# Shaping a nanobody against the HepT nuclease

The starting design is a 115-residue nanobody whose three CDR loops rest on a largely helical face of HepT, an mRNA nuclease from Shewanella oneidensis. All structures and binding verdicts here are computed, with no experiment behind them.

Target sequence: MNDIIINKIATIKRCIKRIQQVYGDGSQFKQDFTLQDSVILNLQRCCEACIDIANHINRQQQLGIPQSSRDSFTLLAQNNLITQPLSDNLKKMVGLRNIAVHDYQELNLDIVVHVVQHHLEDFEQFIDVIKAE

Starting nanobody: QLQLVESGGGLVQAGGSMRLSCAASRNDGIIEMGWHRQAPGKQRELVAKIIDGSITYADSVKGRFTISRDNTKNTVYLQMNSLKVEDTAVYYCAAASFDYFKQYWGQGTQVTVSS

A model of the two together, with the target as the first chain:
Amino acid sequence: MNDIIINKIATIKRCIKRIQQVYGDGSQFKQDFTLQDSVILNLQRCCEACIDIANHINRQQQLGIPQSSRDSFTLLAQNNLITQPLSDNLKKMVGLRNIAVHDYQELNLDIVVHVVQHHLEDFEQFIDVIKAE
Amino acid sequence: QLQLVESGGGLVQAGGSMRLSCAASRNDGIIEMGWHRQAPGKQRELVAKIIDGSITYADSVKGRFTISRDNTKNTVYLQMNSLKVEDTAVYYCAAASFDYFKQYWGQGTQVTVSS
Repeated sequence: MNDIIINKIATIKRCIKRIQQVYGDGSQFKQDFTLQDSVILNLQRCCEACIDIANHINRQQQLGIPQSSRDSFTLLAQNNLITQPLSDNLKKMVGLRNIAVHDYQELNLDIVVHVVQHHLEDFEQFIDVIKAE
Repeated sequence: QLQLVESGGGLVQAGGSMRLSCAASRNDGIIEMGWHRQAPGKQRELVAKIIDGSITYADSVKGRFTISRDNTKNTVYLQMNSLKVEDTAVYYCAAASFDYFKQYWGQGTQVTVSS
């Protein structure tokens, strides 16, 4: 497995752990902007690392030239490297990253809570699939 | 685009009941549906919402209003009982989607409670 991919996997794992530590039981999350900023930043970093891994694999396996960050996951799914449901969820996480970077004030915190509670597993599933390659 | 279509508003006597409904045009990752209201000269305020099965009510409506959701129809309902003149407002349906990370608003429906 390529050293670049190994380093991106380590980044994703570190960011997930940080999100879980900072979020805790979630009781203070909506009242504390510092917790919000930390969780959102680490989610953004998870998304970016997954995009970087997908781009690297697409190039190395000559799966195509992605036209966008979301397209990187589409190419992986079309070539059966990840499932379609996982690809769909990772593409939605690109949407989170885009809002966090460009429209932070428009971000609905209920959606962030939903991601922390139900979709951190999407990043772990991606890692597991990539490791099995 | 996700569109929200509200129905059920109108005029009602104090002490009466009314049911609002709101249907979403698509099921694309909706994780939250609910109702807000805005009385004349006041800020829009939360009335009730459902997020992944968890329900939140404003203190002013607890025990009088009931929110429910039919996920098969992408529809949320607000049953309003024991209505008061101060419940008079424009009621807005709201939804939040994981697919778009955005909150969506209906056009609003007028509820007028007369004494």

Numbering runs sequentially along each chain and follows no antibody scheme. In CDR3, Phe98 and Phe101 cover a patch including HepT's Met93, Leu96, Ile111 and Val115, while Asp99 pairs with target Lys92. CDR1 and CDR2 gather around HepT's Asp110, Ile111 and His114. Each mutant is compared with the parent sequence, meaning the best design so far.

## Ile31His

How does Ile31His change affinity for HepT? It is predicted to lower it sharply.

In CDR1, Ile31 lies against target Ile111 and His114, but the histidine mutant has no reliably modelled pose. A polar ring may be a poor partner for Ile111's hydrocarbon side chain. Ile31 stays.

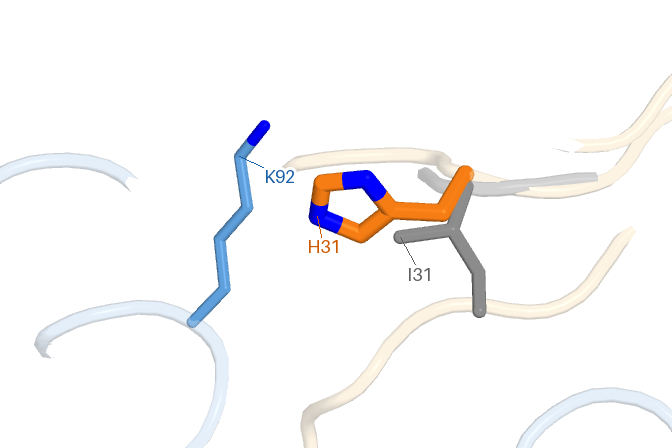
Ile31His near target Lys92, with the old binder laid onto the new pose, the old side chain gray, the new one orange and the target blue. Throughout, dashed lines are the polar contacts of just the one model drawn; the text follows the consensus of the predictions, so the two can differ.

## Ser97Ile

Is binding tighter, looser or the same with Ser97Ile? About the same, by prediction.

Either side chain at this CDR3 position only grazes target Ile111. Binder Phe101 gains a backbone hydrogen bond with target Asn108, and binder Lys102 meets target Ile99 and Asp103, without evident benefit. The substitution is set aside.

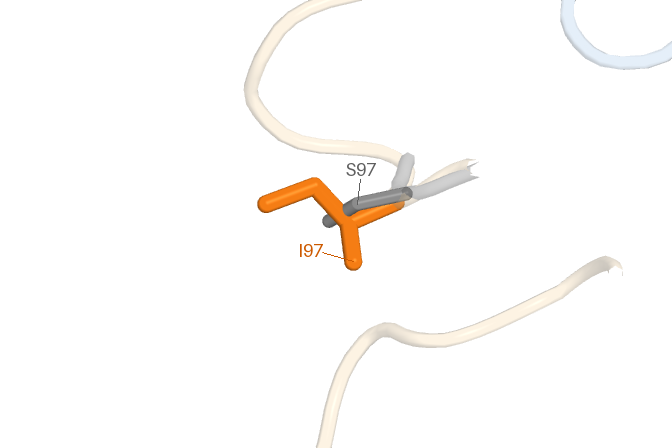
Ser97Ile, with no target residue near enough to draw.

## Glu32His

Judge Glu32His: does binding drop? Yes, predicted binding falls steeply.

Glu32 in CDR1 touches target Asp110, so removing its negative charge might seem helpful. Yet the mutant cannot be placed with confidence, which the parent's contacts do not explain. Glu32 stays.

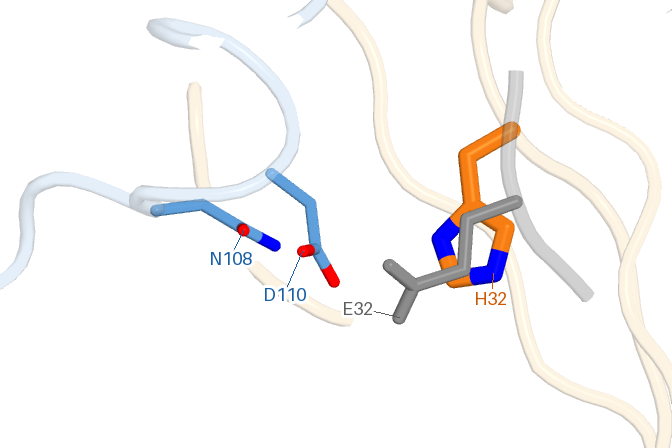
Glu32His beside target Asn108 and Asp110.

## Ala96His, Ser97Trp and Phe101Ile

What do Ala96His, Ser97Trp and Phe101Ile do to affinity? Together they are expected to lower it greatly.

All three CDR3 positions originally border target Ile111, and no dependable pose emerges after the change. Two enlarged side chains may crowd that spot while position 101 loses its ring, but their effects cannot be separated. None is kept.

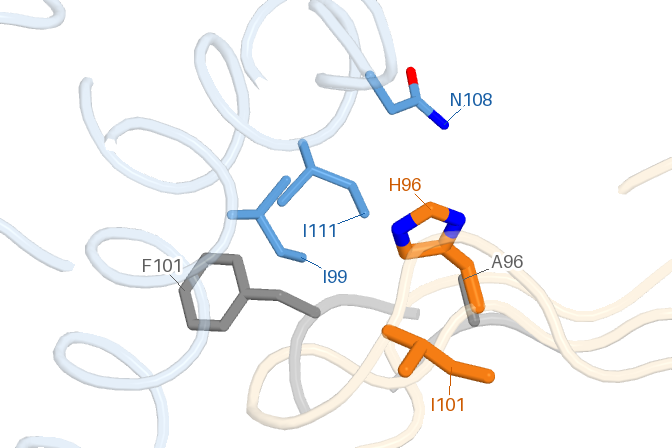
Phe101Ile and Ala96His near target Ile99, Asn108 and Ile111, with the old binder laid onto the new pose.

## Tyr100Gly

Give a verdict on Tyr100Gly: tighter, looser or the same? Modelled binding is about the same.

Tyr100 in CDR3 merely brushes target Ile99, while glycine makes a backbone hydrogen bond with target Gly95. Contacts also reshuffle in CDR1 and CDR2. The ring appears dispensable, but the parent sequence stands.

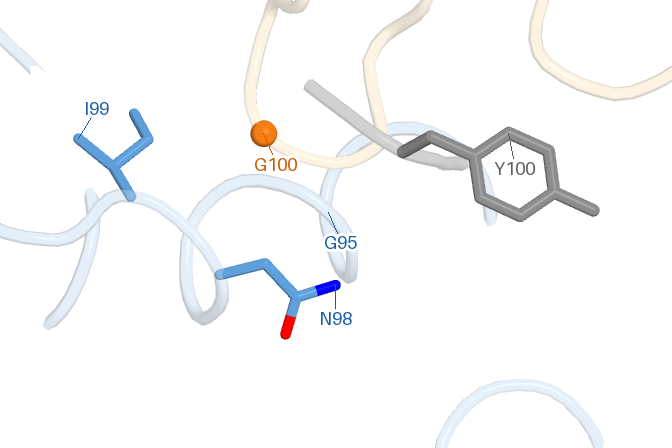
Tyr100Gly near target Gly95, Asn98 and Ile99, with the old binder overlaid on the new pose.

## Asp52Tyr, Tyr100Gly and Phe101His

Does binding drop with Asp52Tyr, Tyr100Gly and Phe101His? Yes, the predicted loss is large.

In the parent, Asp52 in CDR2 hydrogen-bonds to target His114 and Phe101 covers the hydrophobic patch. The mutant finds no convincing pose. Since Tyr100Gly alone is tolerated, suspicion falls on the other two substitutions or on the combination. All three are discarded.

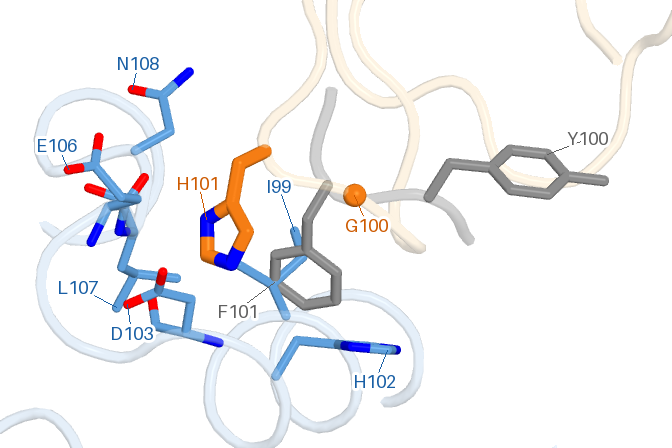
Phe101His and Tyr100Gly near target Ile99, Asp103 and Leu107, with the old binder laid onto the new pose.

## Ile31Val

How does Ile31Val change affinity? It probably lowers it, though the prediction is uncertain.

The shorter valine still touches target Ile111 but loses His114. The pose shifts, and binder Asp52 gives up its hydrogen bond to that histidine. In this setting, those losses may outweigh new contacts from binder Glu32 and Ile51. The parent sequence stands.

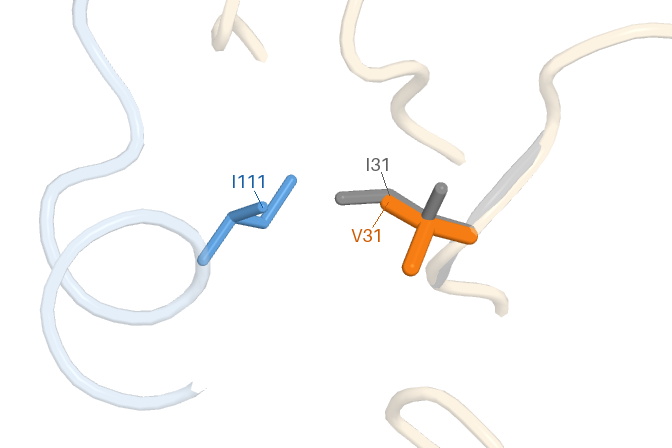
Ile31Val beside target Ile111, with the old binder overlaid on the new pose.

## Lys49Met, Asp99Glu and Phe101Leu

Is binding tighter, looser or the same with Lys49Met, Asp99Glu and Phe101Leu? Far looser, as computed.

The parent has salt bridges from Lys49 in CDR2 to target Asp110 and from Asp99 to target Lys92. The mutant removes the first charge, lengthens the second side chain and replaces Phe101's ring. Any of these could account for its lack of a trustworthy pose, and none is kept.

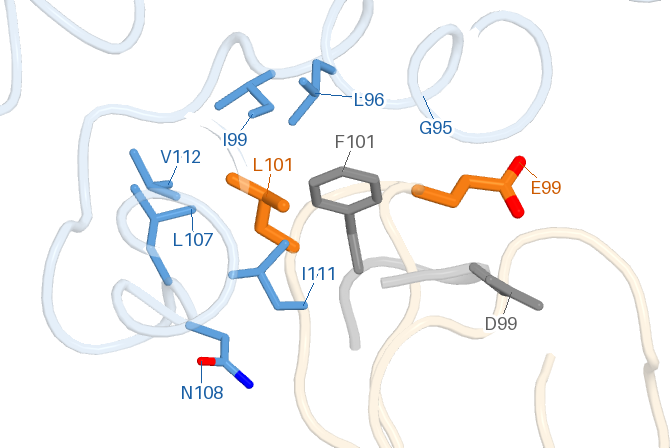
Phe101Leu and Asp99Glu, with target residues including Leu96, Ile99 and Ile111.

## Phe101Trp

Judge Phe101Trp: does binding drop? No, predicted binding climbs.

Phenylalanine contacts target Gly95, Leu96, Ile99, Ile111 and Val115. Tryptophan keeps these, reaches HepT's Met93, Leu107 and Val112, and hydrogen-bonds to the backbone of its Lys92. The larger ring, with its NH donor, seems to fill the hydrophobic site well enough to outweigh losing binder Asp99's salt bridge. Phe101Trp enters the parent sequence.

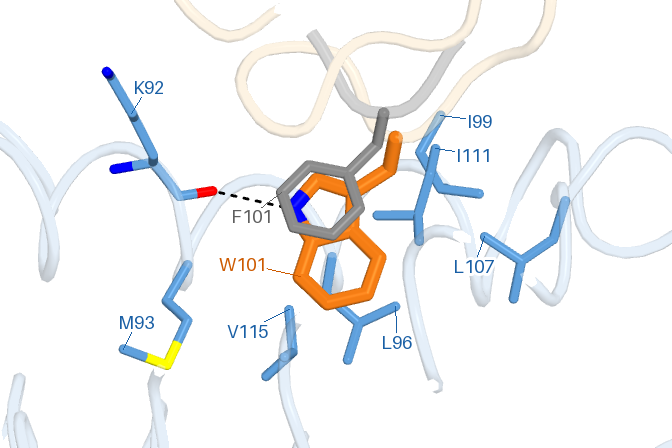
Phe101Trp among target Lys92, Met93, Leu96, Ile99, Leu107, Ile111 and Val115.

## Ile31Val, Ile55Pro and Trp101His

What happens to affinity with Ile31Val, Ile55Pro and Trp101His? It is predicted to plunge.

No reliable pose remains. Histidine probably cannot reproduce Trp101's broad hydrophobic contact. However, valine also trims a side chain touching target Ile111 and His114, and proline could distort CDR2 even though Ile55 has no lasting contact with HepT. The cause is unresolved, and all three are dropped.

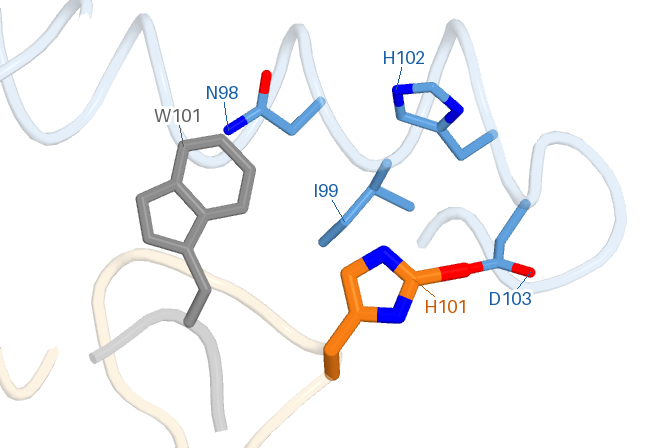
Trp101His near target Asn98, Ile99, His102 and Asp103, with the old binder laid onto the new pose.

## Ile31Val, Ile51Val and Ser54Thr

Give a verdict on Ile31Val, Ile51Val and Ser54Thr: tighter, looser or the same? Tighter, by prediction.

This time Val31 retains both target Ile111 and His114. In CDR2, Val51 still meets target Asp110, and position 54 remains without a steady partner. Binder Asp52 now leans on target His114, and binder Trp101 adds a backbone hydrogen bond with target Asn108. Valine's effect at position 31 may therefore depend on its surroundings, though no single substitution can take the credit. All three are carried forward.

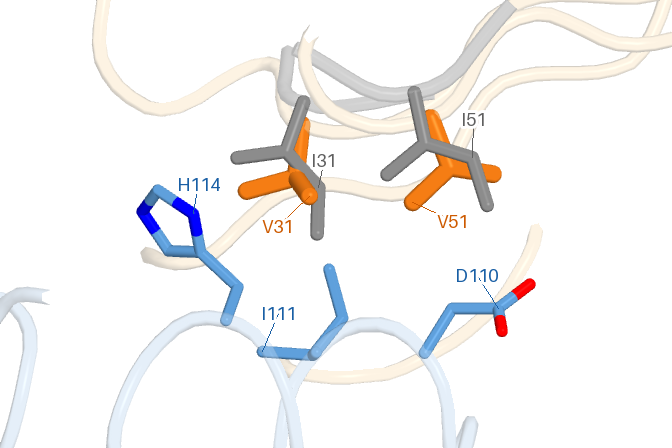
Ile31Val and Ile51Val beside target Asp110, Ile111 and His114.

## Phe98Tyr

Does binding drop with Phe98Tyr? No, it holds roughly steady in the model.

Tyrosine keeps target Lys92, Val115 and His119, trading Met93 for Ile111 and His114. Among other shifts, binder Asp99 regains its salt bridge while binder Trp101 loses its bond with target Asn108. Gains and losses appear to cancel, and Phe98 stays.

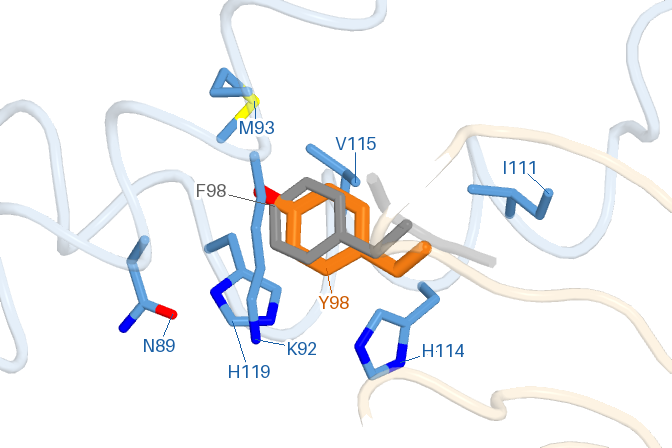
Phe98Tyr among target residues including Lys92, Met93, His114 and His119.

## Gly29Asp

How does Gly29Asp change affinity? It is expected to raise it slightly.

Gly29 in CDR1 hardly reaches target Lys92, whereas aspartate rests against it and forms a salt bridge, the likely source of the gain. Binder Phe98 also picks up target Asn89. Gly29Asp joins the parent sequence.

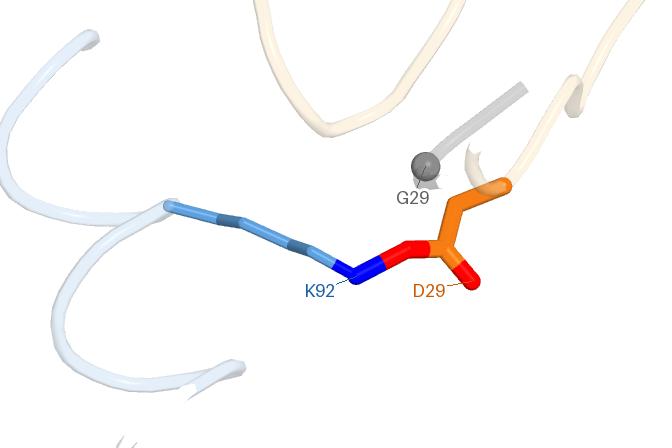
Gly29Asp beside target Lys92.

## Phe98Gln

Is binding tighter, looser or the same with Phe98Gln? Much looser, as modelled.

Glutamine still touches target Lys92 and Val115 and hydrogen-bonds to His119, but loses Asn89 and Met93. Binder Gln103 loses its hydrogen bond to target Asn108, and a new salt bridge from binder Asp99 to target Arg70 brings no rescue. Since tyrosine gives up target Met93 harmlessly, the missing aromatic ring is the likelier cause. Phe98 stays.

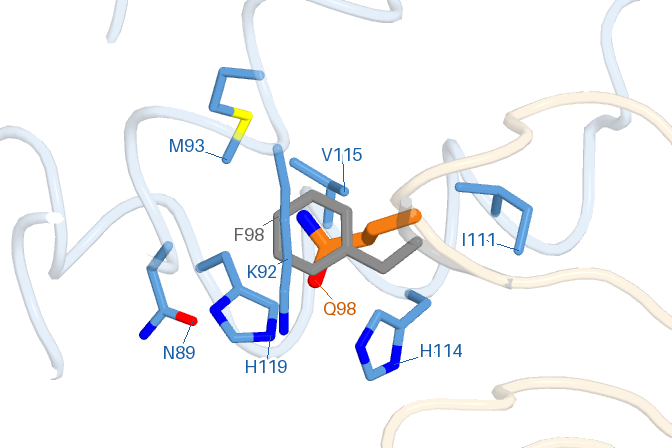
Phe98Gln among target residues including Asn89, Lys92, Met93, Val115 and His119.

## Ser97Thr

Judge Ser97Thr: does binding drop? No, predicted binding edges up.

Threonine, like serine, only skims target Ile111, so the contacts do not explain this small gain. The substitution is kept.

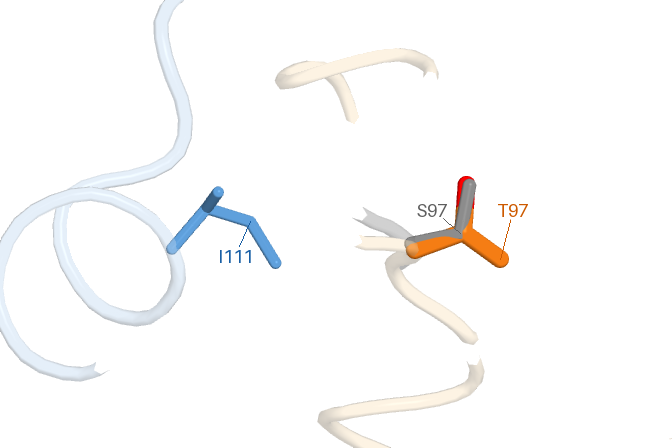
Ser97Thr beside target Ile111.

## The final design and what HepT wants

The best design overall is: QLQLVESGGGLVQAGGSMRLSCAASRNDDIVEMGWHRQAPGKQRELVAKIVDGTITYADSVKGRFTISRDNTKNTVYLQMNSLKVEDTAVYYCAAATFDYWKQYWGQGTQVTVSS

It carries Gly29Asp, Ile31Val, Ile51Val, Ser54Thr, Ser97Thr and Phe101Trp. Its interface is confidently modelled, and its predicted binding is far better than the starting design's.

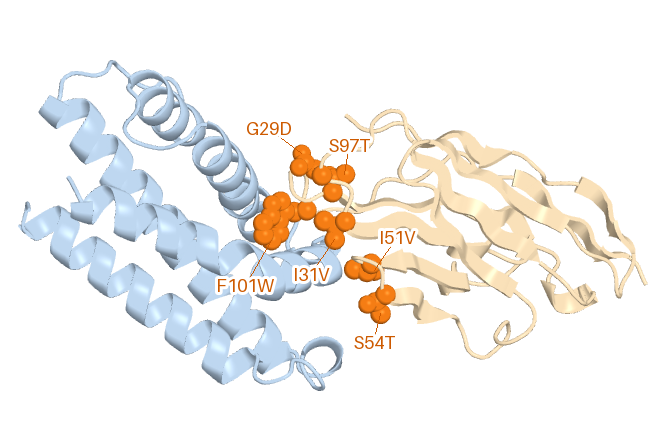
The final complex, with HepT pale blue, the nanobody pale orange and side chains that differ from the start as orange spheres.

The predictions favor two aromatic anchors in CDR3. Tryptophan at binder position 101 fills the hydrophobic site around target Leu96, Leu107 and Ile111 while bonding to HepT's backbone. Phenylalanine at binder position 98, or tyrosine about equally, lies against target Lys92, Val115 and His119. In CDR1, an aliphatic residue at position 31 supports them, apparently best when it reaches both target Ile111 and His114.

Around this core, the favored design makes polar pairs: binder Asp29 with target Lys92, binder Lys49 with target Asp110, binder Asp52 with target His114, and binder Lys102 with target Asp103 and Glu106. Of these, only Asp29 is tested alone, and its benefit is slight, as is that of threonine at binder position 97.

On the binder, the predictions disfavor histidine at 31 or 32 and glutamine at 98. Every mutant with a smaller side chain at 101 also fares badly, though always alongside other substitutions, so keeping a large aromatic ring there is the best-supported choice.